The target is a DUF1579 domain-containing protein from Devosia insulae, and the sequence used here may represent a single domain of it. Its binding site consists mostly of loops, with a few residues from adjoining strands. The binder is a helical minibinder of 82 residues. Every structure and effect described here comes from computation, and none rests on a binding measurement.

Target sequence: MTDSTQPQAQQSPTPDPALARLADLVGTWTIKGRPLGADEDNIRGETTFAWLEGEQETSFFLTQDMEMDYDGQKIRSHELIGYDPKAGTFASLVFSNMAPDPWPYEWDVDGDDITISIHKAPMDATFTGKFAPDRQSFSGGWRPAPGADKAVNAPYDLVATRSG

Starting binder sequence: SILRELYEKLVKLVKSGKPAEEQREILKEYKKEMEKEYGSNPKLKQYFFLFKRYIYQFLAADPEEQEEVIRELRKVVEKAEQ

Modelled complex:
């Protein structure tokens, strides 16, 4: 029996369950790394992932706030990562002190595997990484696409270790 | 300019015929010298960023790739001097 006294209400959007694939990132991580060509770690940083609204179930976005020292160059960035249902992956925008415009990235997190890419000229690069089984670290590296400018898309490796 | 100095340094290293490990050590010491002398100068910030990027490319490269690094750096230096 239809209740004609109920108002026809438009439902508010809710976060896509696929965002759960990003949950293992949540927290604070200490970054150590090096450019390819370096024989010691000279990249250090800290990054924090958090749900925009504090909880996964109410958040459309995971945030990342990062600071990093890349061989004496200070980098600070803020990123919002959201689900793209057409792609089945995540789209993000990064705002940093290194450029006046935001940079669009694509994330995929599938089990242990982390893939992040950008294909907006002059940036053409991919991060390929992996969580350790205990989820207390992840490691990987950035690599330019074939033919991409390596001064712009510098290759480097990192390990992120959970610190909180 | 510090990028021109780097270009000339890399050309000399390649022409020197020194073993690759010796070239790496010479270049690492050069990087330290340039950081000490110019690293705190805010007007050179963007140039010093590129300076370090070209050094790491050269250090990671095999000989054929090193020639590419030198060619690309030359283009950047010549454009900046126009």
């Amino acid at each position: 029996m239809t209740d004609s006294t109920q108002p026809q209400a438009q439902q508010s959007p809710t976060p896509d369950p696929a965002l759960a694939r990003l949950a293992d990132l949540v927290g604070t991580w200490t970054i150590k790394g090096r450019p390819l060509g370096a024989d010691e770690d000279n990249i250090r940083g800290e990054t924090t992932f958090a749900w925009l609204e504090g909880e996964q179930e109410t958040s459309f976005f995971l945030t990342q706030d990062m600071e990093m020292d890349y061989d004496g160059q200070k980098i600070r960035s803020h990123e919002l990562i959201g689900y793209d249902p057409k792609a089945g992956t995540f789209a993000s925008l990064v705002f940093s002190n290194m450029a006046p415009d935001p940079w669009p990235y694509e994330w995929d997190v599938d089990g242990d595997d982390i893939t992040i890419s950008i294909h907006k000229a002059p940036m053409d690069a991919t991060f390929t990484g992996k969580f350790a089984p205990d989820r207390q670290s992840f490691s990987g590296g950035w690599r330019p696409a074939p033919g991409a400018d390596k001064a712009v898309n510098a290759p480097y490796d990192l390990v992120a270790t959970r610190s909180g | 300019s510090i990028l021109r100095e780097l270009y000339e340094k890399l050309v000399k290293l390649v022409k020197s015929g020194k073993p690759a490990e010796e070239q790496r050590e010479i270049l690492k010491e050069y990087k330290k010298e340039m950081e000490k002398e110019y690293g705190s100068n805010p007007k050179l910030k963007q140039y010093f960023f590129l300076f370090k990027r070209y050094i790491y490319q050269f250090l990671a490269a095999d000989p054929e790739e090193q020639e590419e690094v030198i060619r690309e750096l030359r283009k950047v230096v010549e454009k900046a001097e126009q």

On the target, the site includes the stretch from Pro35 to Asp39, nearby Asn42, the turn from Tyr70 to Gln73, and a loop bearing Asp149, Lys150, Ala151, Ala154 and Pro155. The starting binder meets it with helices 2 and 3. Each mutant is compared with the parent sequence, meaning the best design up to that point.

The first replacement, p.Phe48Tyr in helix 3, is predicted to destabilize the complex. Phe48 has no persistent contact with the target, and the mutant cannot be placed on the site with confidence, so the contacts leave the loss unexplained.

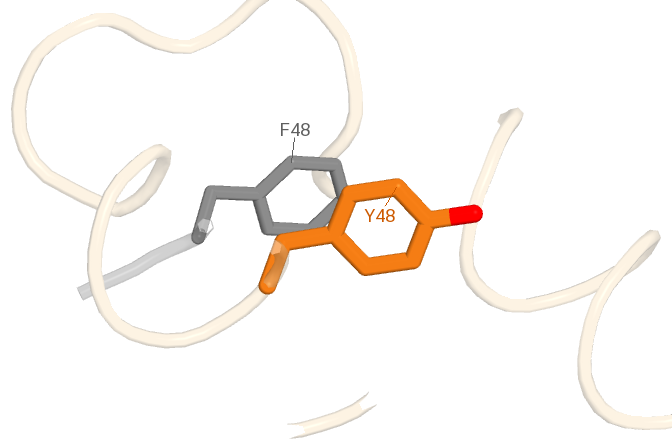
Binder replacement p.Phe48Tyr, with the old side chain in gray and the new in orange; target residues, blue in close-ups, are too distant to appear here. Throughout, dashed lines are the polar contacts of just the one model drawn; the description keeps to bonds found in a majority of the models.

In helix 1, p.Lys15Glu is predicted to be tolerated. Neither side chain engages the target, which probably explains why even a charge reversal makes little difference.

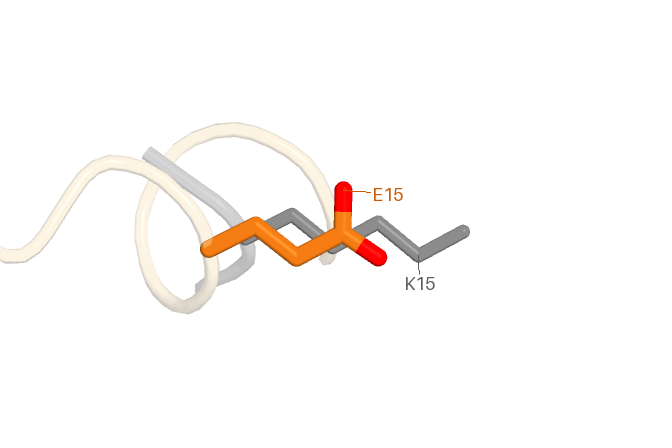
Binder replacement p.Lys15Glu, with no target residue near enough to draw.

The predicted effect of p.Arg24Lys, in helix 2, is neutral. Arg24 hydrogen-bonds to the backbone of target Gly37, whereas the shorter lysine finds no lasting partner. That bond appears dispensable, and the parent sequence is kept.

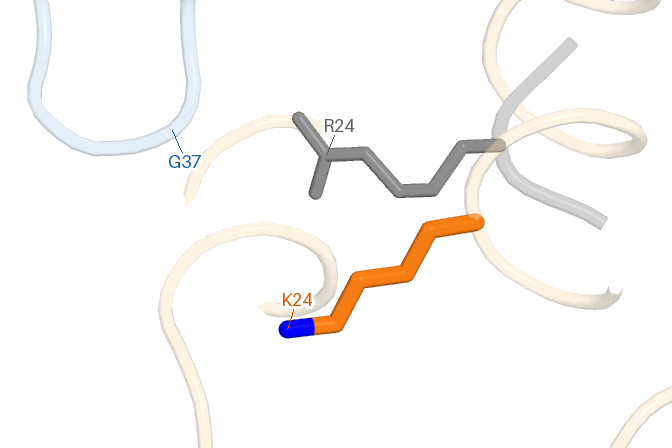
Binder replacement p.Arg24Lys beside target Gly37.

The helix 4 mutant p.Glu65Asp underperforms in silico. Glu65 only grazes target Lys150, and with aspartate the binding mode becomes uncertain. A shorter acid may reach the lysine less well, although so faint a contact is weak evidence.

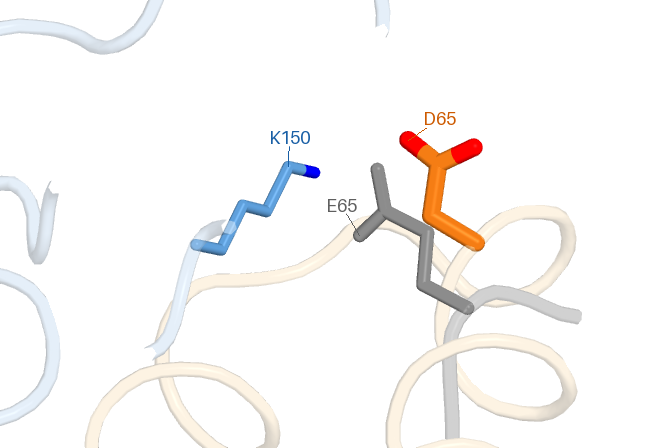
Binder replacement p.Glu65Asp beside target Lys150.

Back in helix 2, p.Glu35Asn is predicted to be severely damaging. Glu35 lies near target Asp71, so removing its negative charge might be expected to relieve repulsion. The mutant instead has no reliable modelled placement, a result that the original contact does not explain.

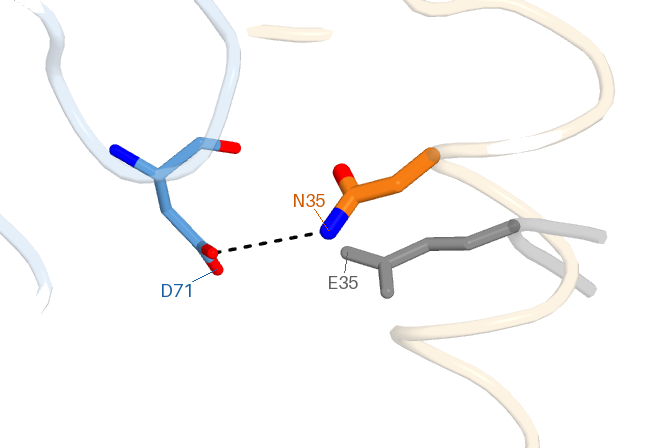
Binder replacement p.Glu35Asn beside target Asp71.

In helix 3, p.Phe49Tyr has a negative predicted effect. Phe49 rests against target Gln73, while tyrosine also reaches Tyr70 and Met98. Elsewhere, binder Gln57 gains a hydrogen bond to the Lys150 backbone, and binder Glu72 approaches the similarly charged Asp149. Broader contact brings no benefit here, perhaps because a polar hydroxyl is costly to bury.

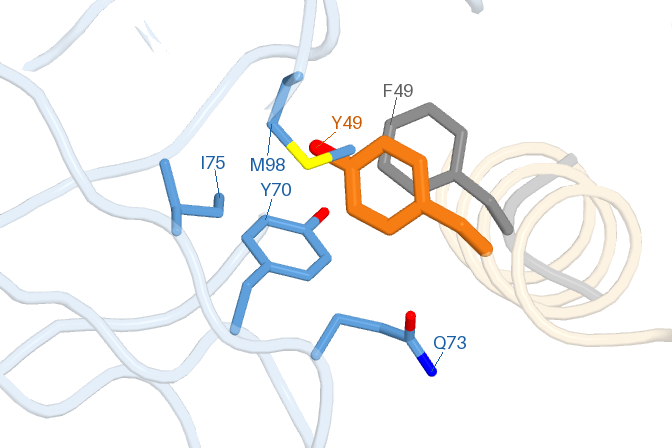
Binder replacement p.Phe49Tyr among target Tyr70, Gln73, Ile75 and Met98.

The replacement p.Arg53Gln, also in helix 3, is predicted to stabilize the complex. Arginine hydrogen-bonds to the backbone of target Ala151 and lies against Ala154, whereas glutamine bonds to Asp71 in another part of the site. Binder Phe49 now also touches Tyr70. In helix 2, the unfavorable pairings of Glu25 with target Asp39 and Glu35 with target Asp71 disappear, as does the salt bridge from Lys31 to Asp71. The smaller, neutral side chain may let the helices settle more comfortably. This mutant becomes the parent sequence.

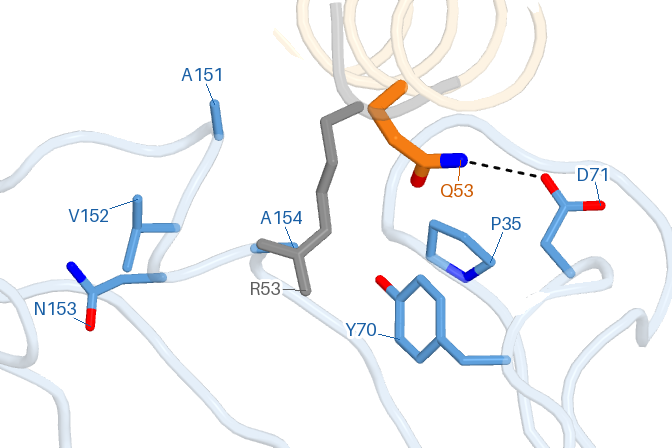
Binder replacement p.Arg53Gln with target residues including Tyr70, Asp71, Ala151 and Ala154.

On this background, p.Glu65Asp is again predicted to be damaging. The marginal contact with target Lys150 is lost, consistent with aspartate being too short for the position.

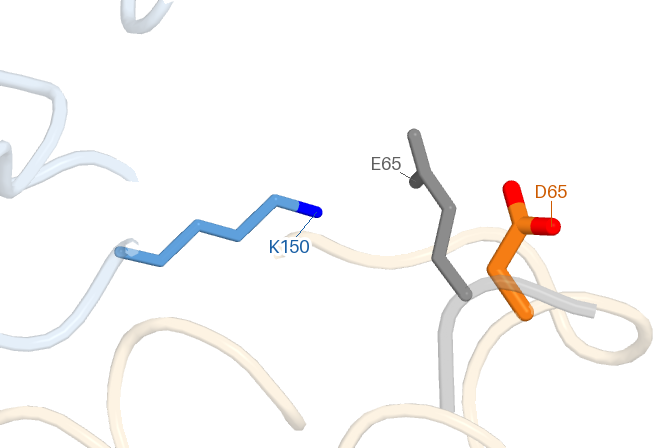
Binder replacement p.Glu65Asp, in the Gln53 background, near target Lys150.

The helix 3 mutant p.Gln46His performs much like the parent sequence in silico. Neither glutamine nor histidine holds a contact with the target, and the replacement is not retained.

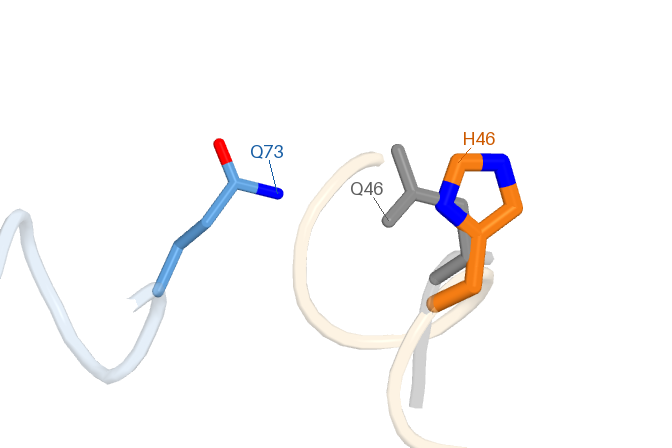
Binder replacement p.Gln46His near target Gln73.

At position 49, p.Phe49His is predicted to destabilize the complex greatly. Histidine still lies against target Tyr70 and Gln73, but binder Gln53 loses its bond to Asp71 and binder Glu35 moves back toward that acid. Binder Gln57 gains a bond to the Lys150 backbone, evidently without compensating. As with tyrosine, a more polar ring seems a poor substitute for phenylalanine.

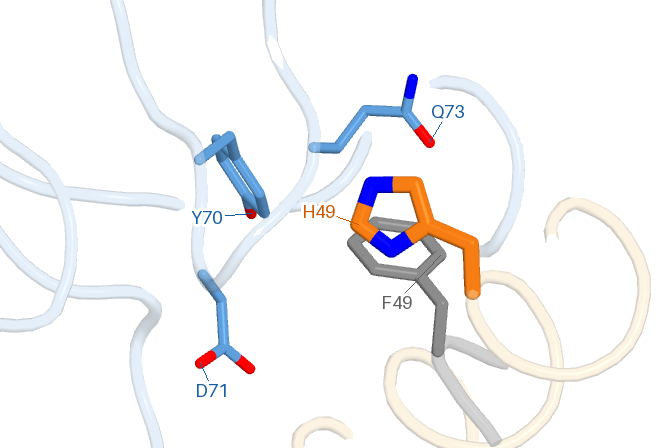
Binder replacement p.Phe49His beside target Tyr70, Asp71 and Gln73.

The predicted effect of p.Glu65Ser is negative. Serine loses the light contact with target Lys150, although binder Gln57 gains a bond to that residue's backbone. Aspartate keeps the charge and serine removes it, yet both fall short, suggesting that the length of glutamate matters.

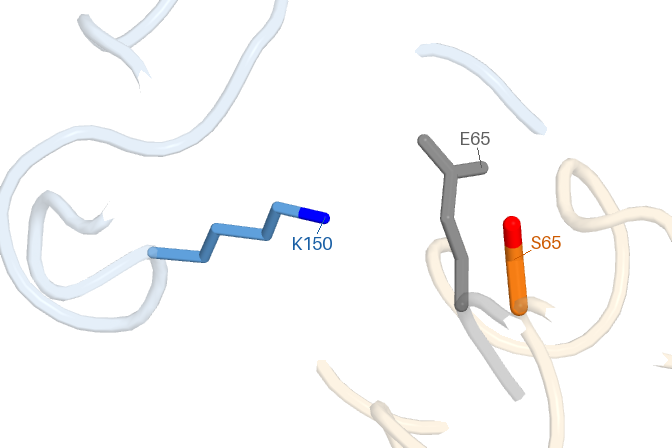
Binder replacement p.Glu65Ser near target Lys150.

In helix 3, p.Tyr54Phe outperforms the parent sequence by a wide margin in silico. Tyr54, which touches target Ala151 in the starting design, has no stable contact in the Gln53 background. Phenylalanine packs against both Lys150 and Ala151. Its neighbors also engage this loop: binder Leu50 meets Ala151, while binder Gln57 bonds to the Lys150 backbone and touches Ala154. Removing the hydroxyl plausibly lets the ring nestle against the alanine methyl group and the hydrocarbon part of the lysine. The new parent sequence carries both Gln53 and Phe54.

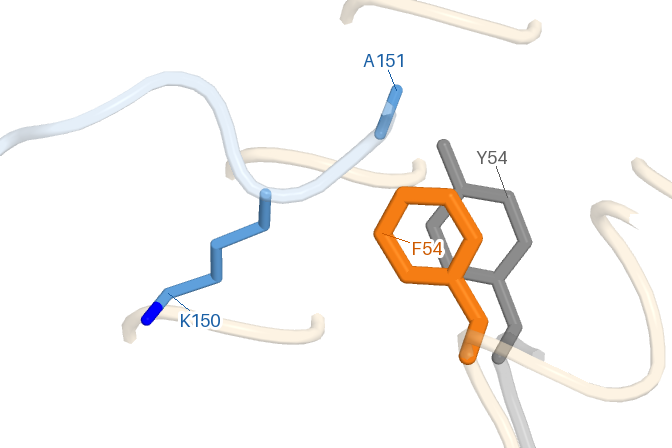
Binder replacement p.Tyr54Phe beside target Lys150 and Ala151.

The replacement p.Phe49Ser is predicted to be highly damaging. Serine reaches neither target Tyr70 nor Gln73, so the packing supplied by the ring vanishes. Together with the tyrosine and histidine mutants, this points to a need for both bulk and nonpolar character.

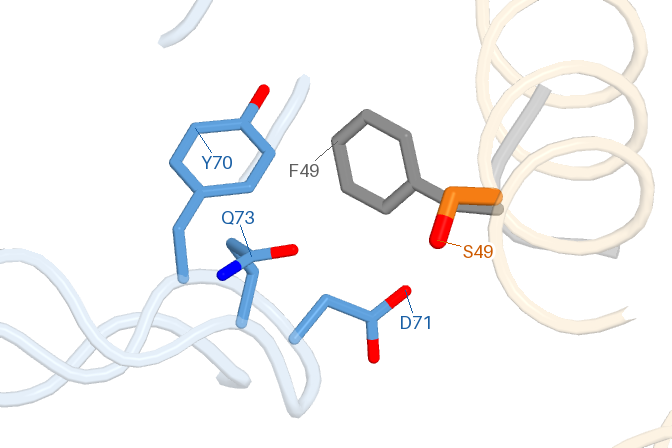
Binder replacement p.Phe49Ser near target Tyr70, Asp71 and Gln73.

Tested in the current parent sequence, p.Phe48Tyr is predicted to be tolerated. Position 48 stays out of contact with the target, while binder Tyr56 picks up a contact with Gly37. The same replacement underperforms in the starting design, so its effect seems to depend on background. It is not carried forward.

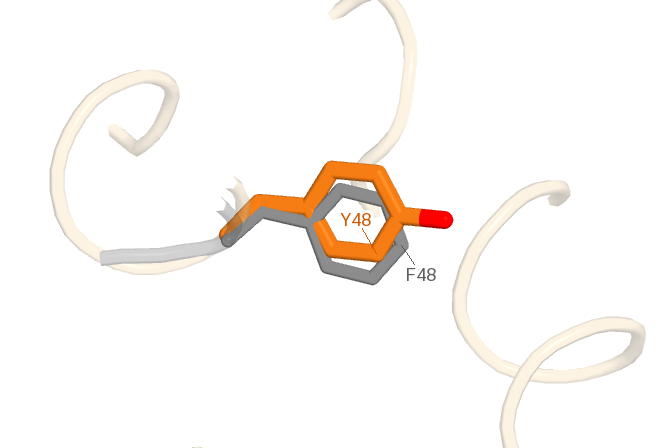
Binder replacement p.Phe48Tyr, in the Gln53 and Phe54 background, with no target residue near enough to draw.

In helix 4, p.Glu68Asp leaves the predicted stability of the complex essentially unchanged. Both acids merely brush target Lys150, and length appears to matter less here than at position 65.

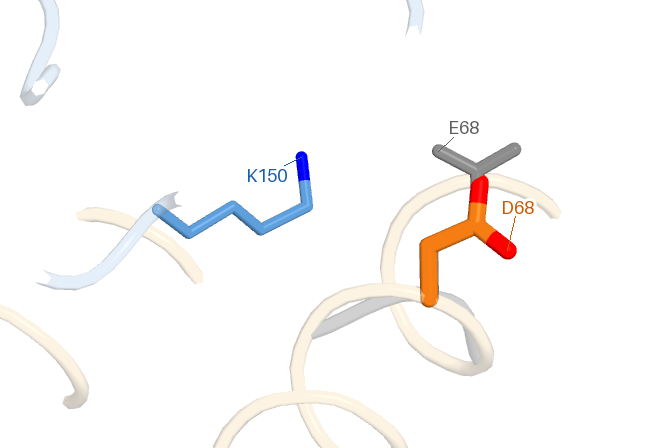
Binder replacement p.Glu68Asp beside target Lys150.

The helix 2 replacement p.Lys28Arg has a neutral predicted effect. Lysine forms a salt bridge with target Asp39 that arginine does not maintain, while binder Glu68 gains one with Lys150. These changes may offset each other, or both exposed pairs may contribute little. Lys28 stays.

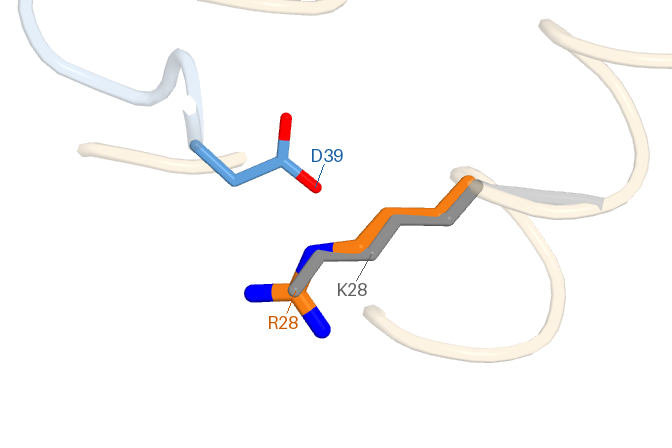
Binder replacement p.Lys28Arg near target Asp39.

The helix 1 mutant p.Lys12Ser is on a par with the parent sequence in silico. Like position 15, this position lies away from the target with either side chain, and the lysine is kept.

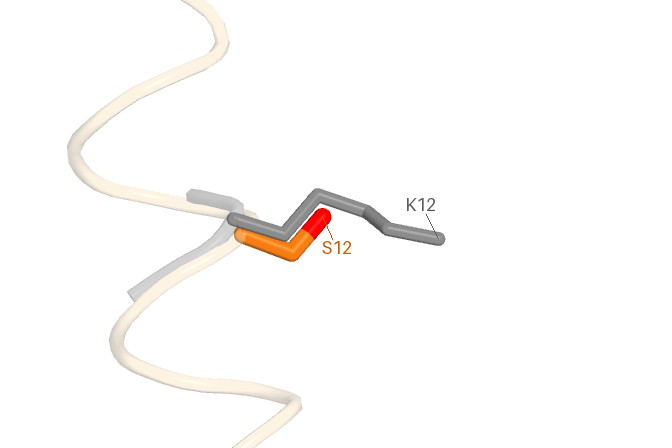
Binder replacement p.Lys12Ser, with no target residue near enough to draw.

In helix 3, p.Gln57Asp is predicted to destabilize the complex markedly. Glutamine hydrogen-bonds to the backbone of target Lys150 and packs against Ala154 and Pro155. Aspartate instead lies against Lys150 and bonds to the Ala151 backbone, and the binder shifts on the site. Binder Lys52 loses its salt bridge to Asp71, and binder Val69 and Glu72 leave Lys150. Binder Lys31 and Glu35 return to Asp71, one attracted and the other repelled, and Gln53 touches Ala151. The shorter, charged side chain probably cannot reproduce the amide's bonding and packing together.

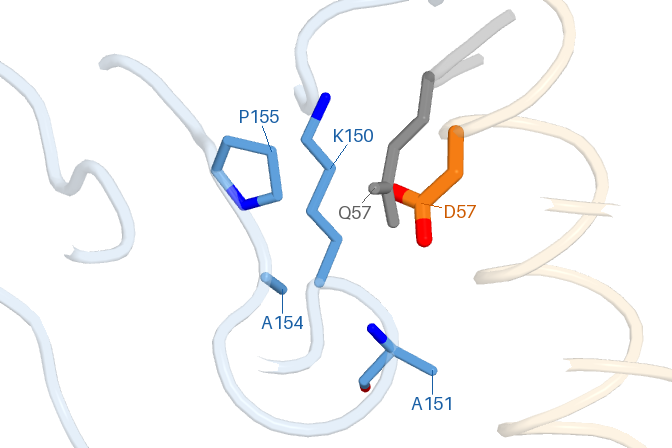
Binder replacement p.Gln57Asp among target Lys150, Ala151, Ala154 and Pro155.

The best design overall therefore combines p.Arg53Gln and p.Tyr54Phe. It far outperforms the starting design in silico, and its interface is modelled with confidence.

Final binder sequence: SILRELYEKLVKLVKSGKPAEEQREILKEYKKEMEKEYGSNPKLKQYFFLFKQFIYQFLAADPEEQEEVIRELRKVVEKAEQ

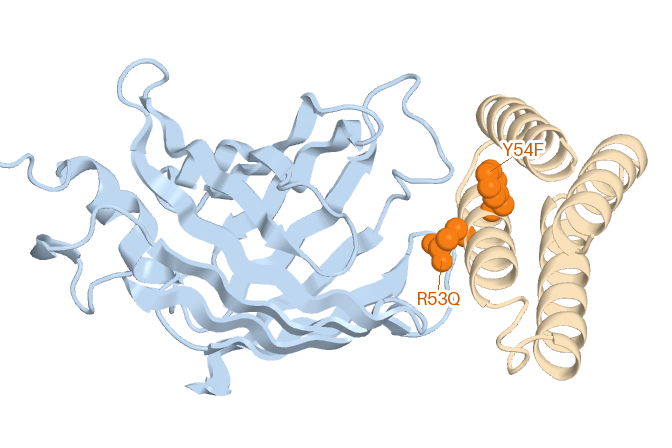
The final complex, with the target in pale blue, the binder in pale orange and the side chains that differ from the start as orange spheres.

For this target, the predictions favor an interface carried by binder helix 3. They favor phenylalanine at position 49, against target Tyr70 and Gln73, and at position 54, against Lys150 and Ala151. Glutamine is preferred at position 53, where it bonds to Asp71, and at position 57, where it bonds to the Lys150 backbone and packs against Ala154 and Pro155. Other binder residues complete the modelled interface, although no mutant tests them: Leu50 meets Ala151, Lys52 pairs with Asp71, Tyr56 covers Pro35 and Ala38 while bonding to Asn42, Ala60 touches Leu36, and Val69 and Glu72 flank Lys150.

The predictions also favor keeping the binder's glutamates at positions 35 and 65, for reasons the contacts do not fully reveal, and they tolerate the changes tried in helix 1 and at positions 24, 28, 46 and 68. They disfavor more polar rings at positions 49 and 54, a small side chain at 49, arginine at 53 and aspartate at 57.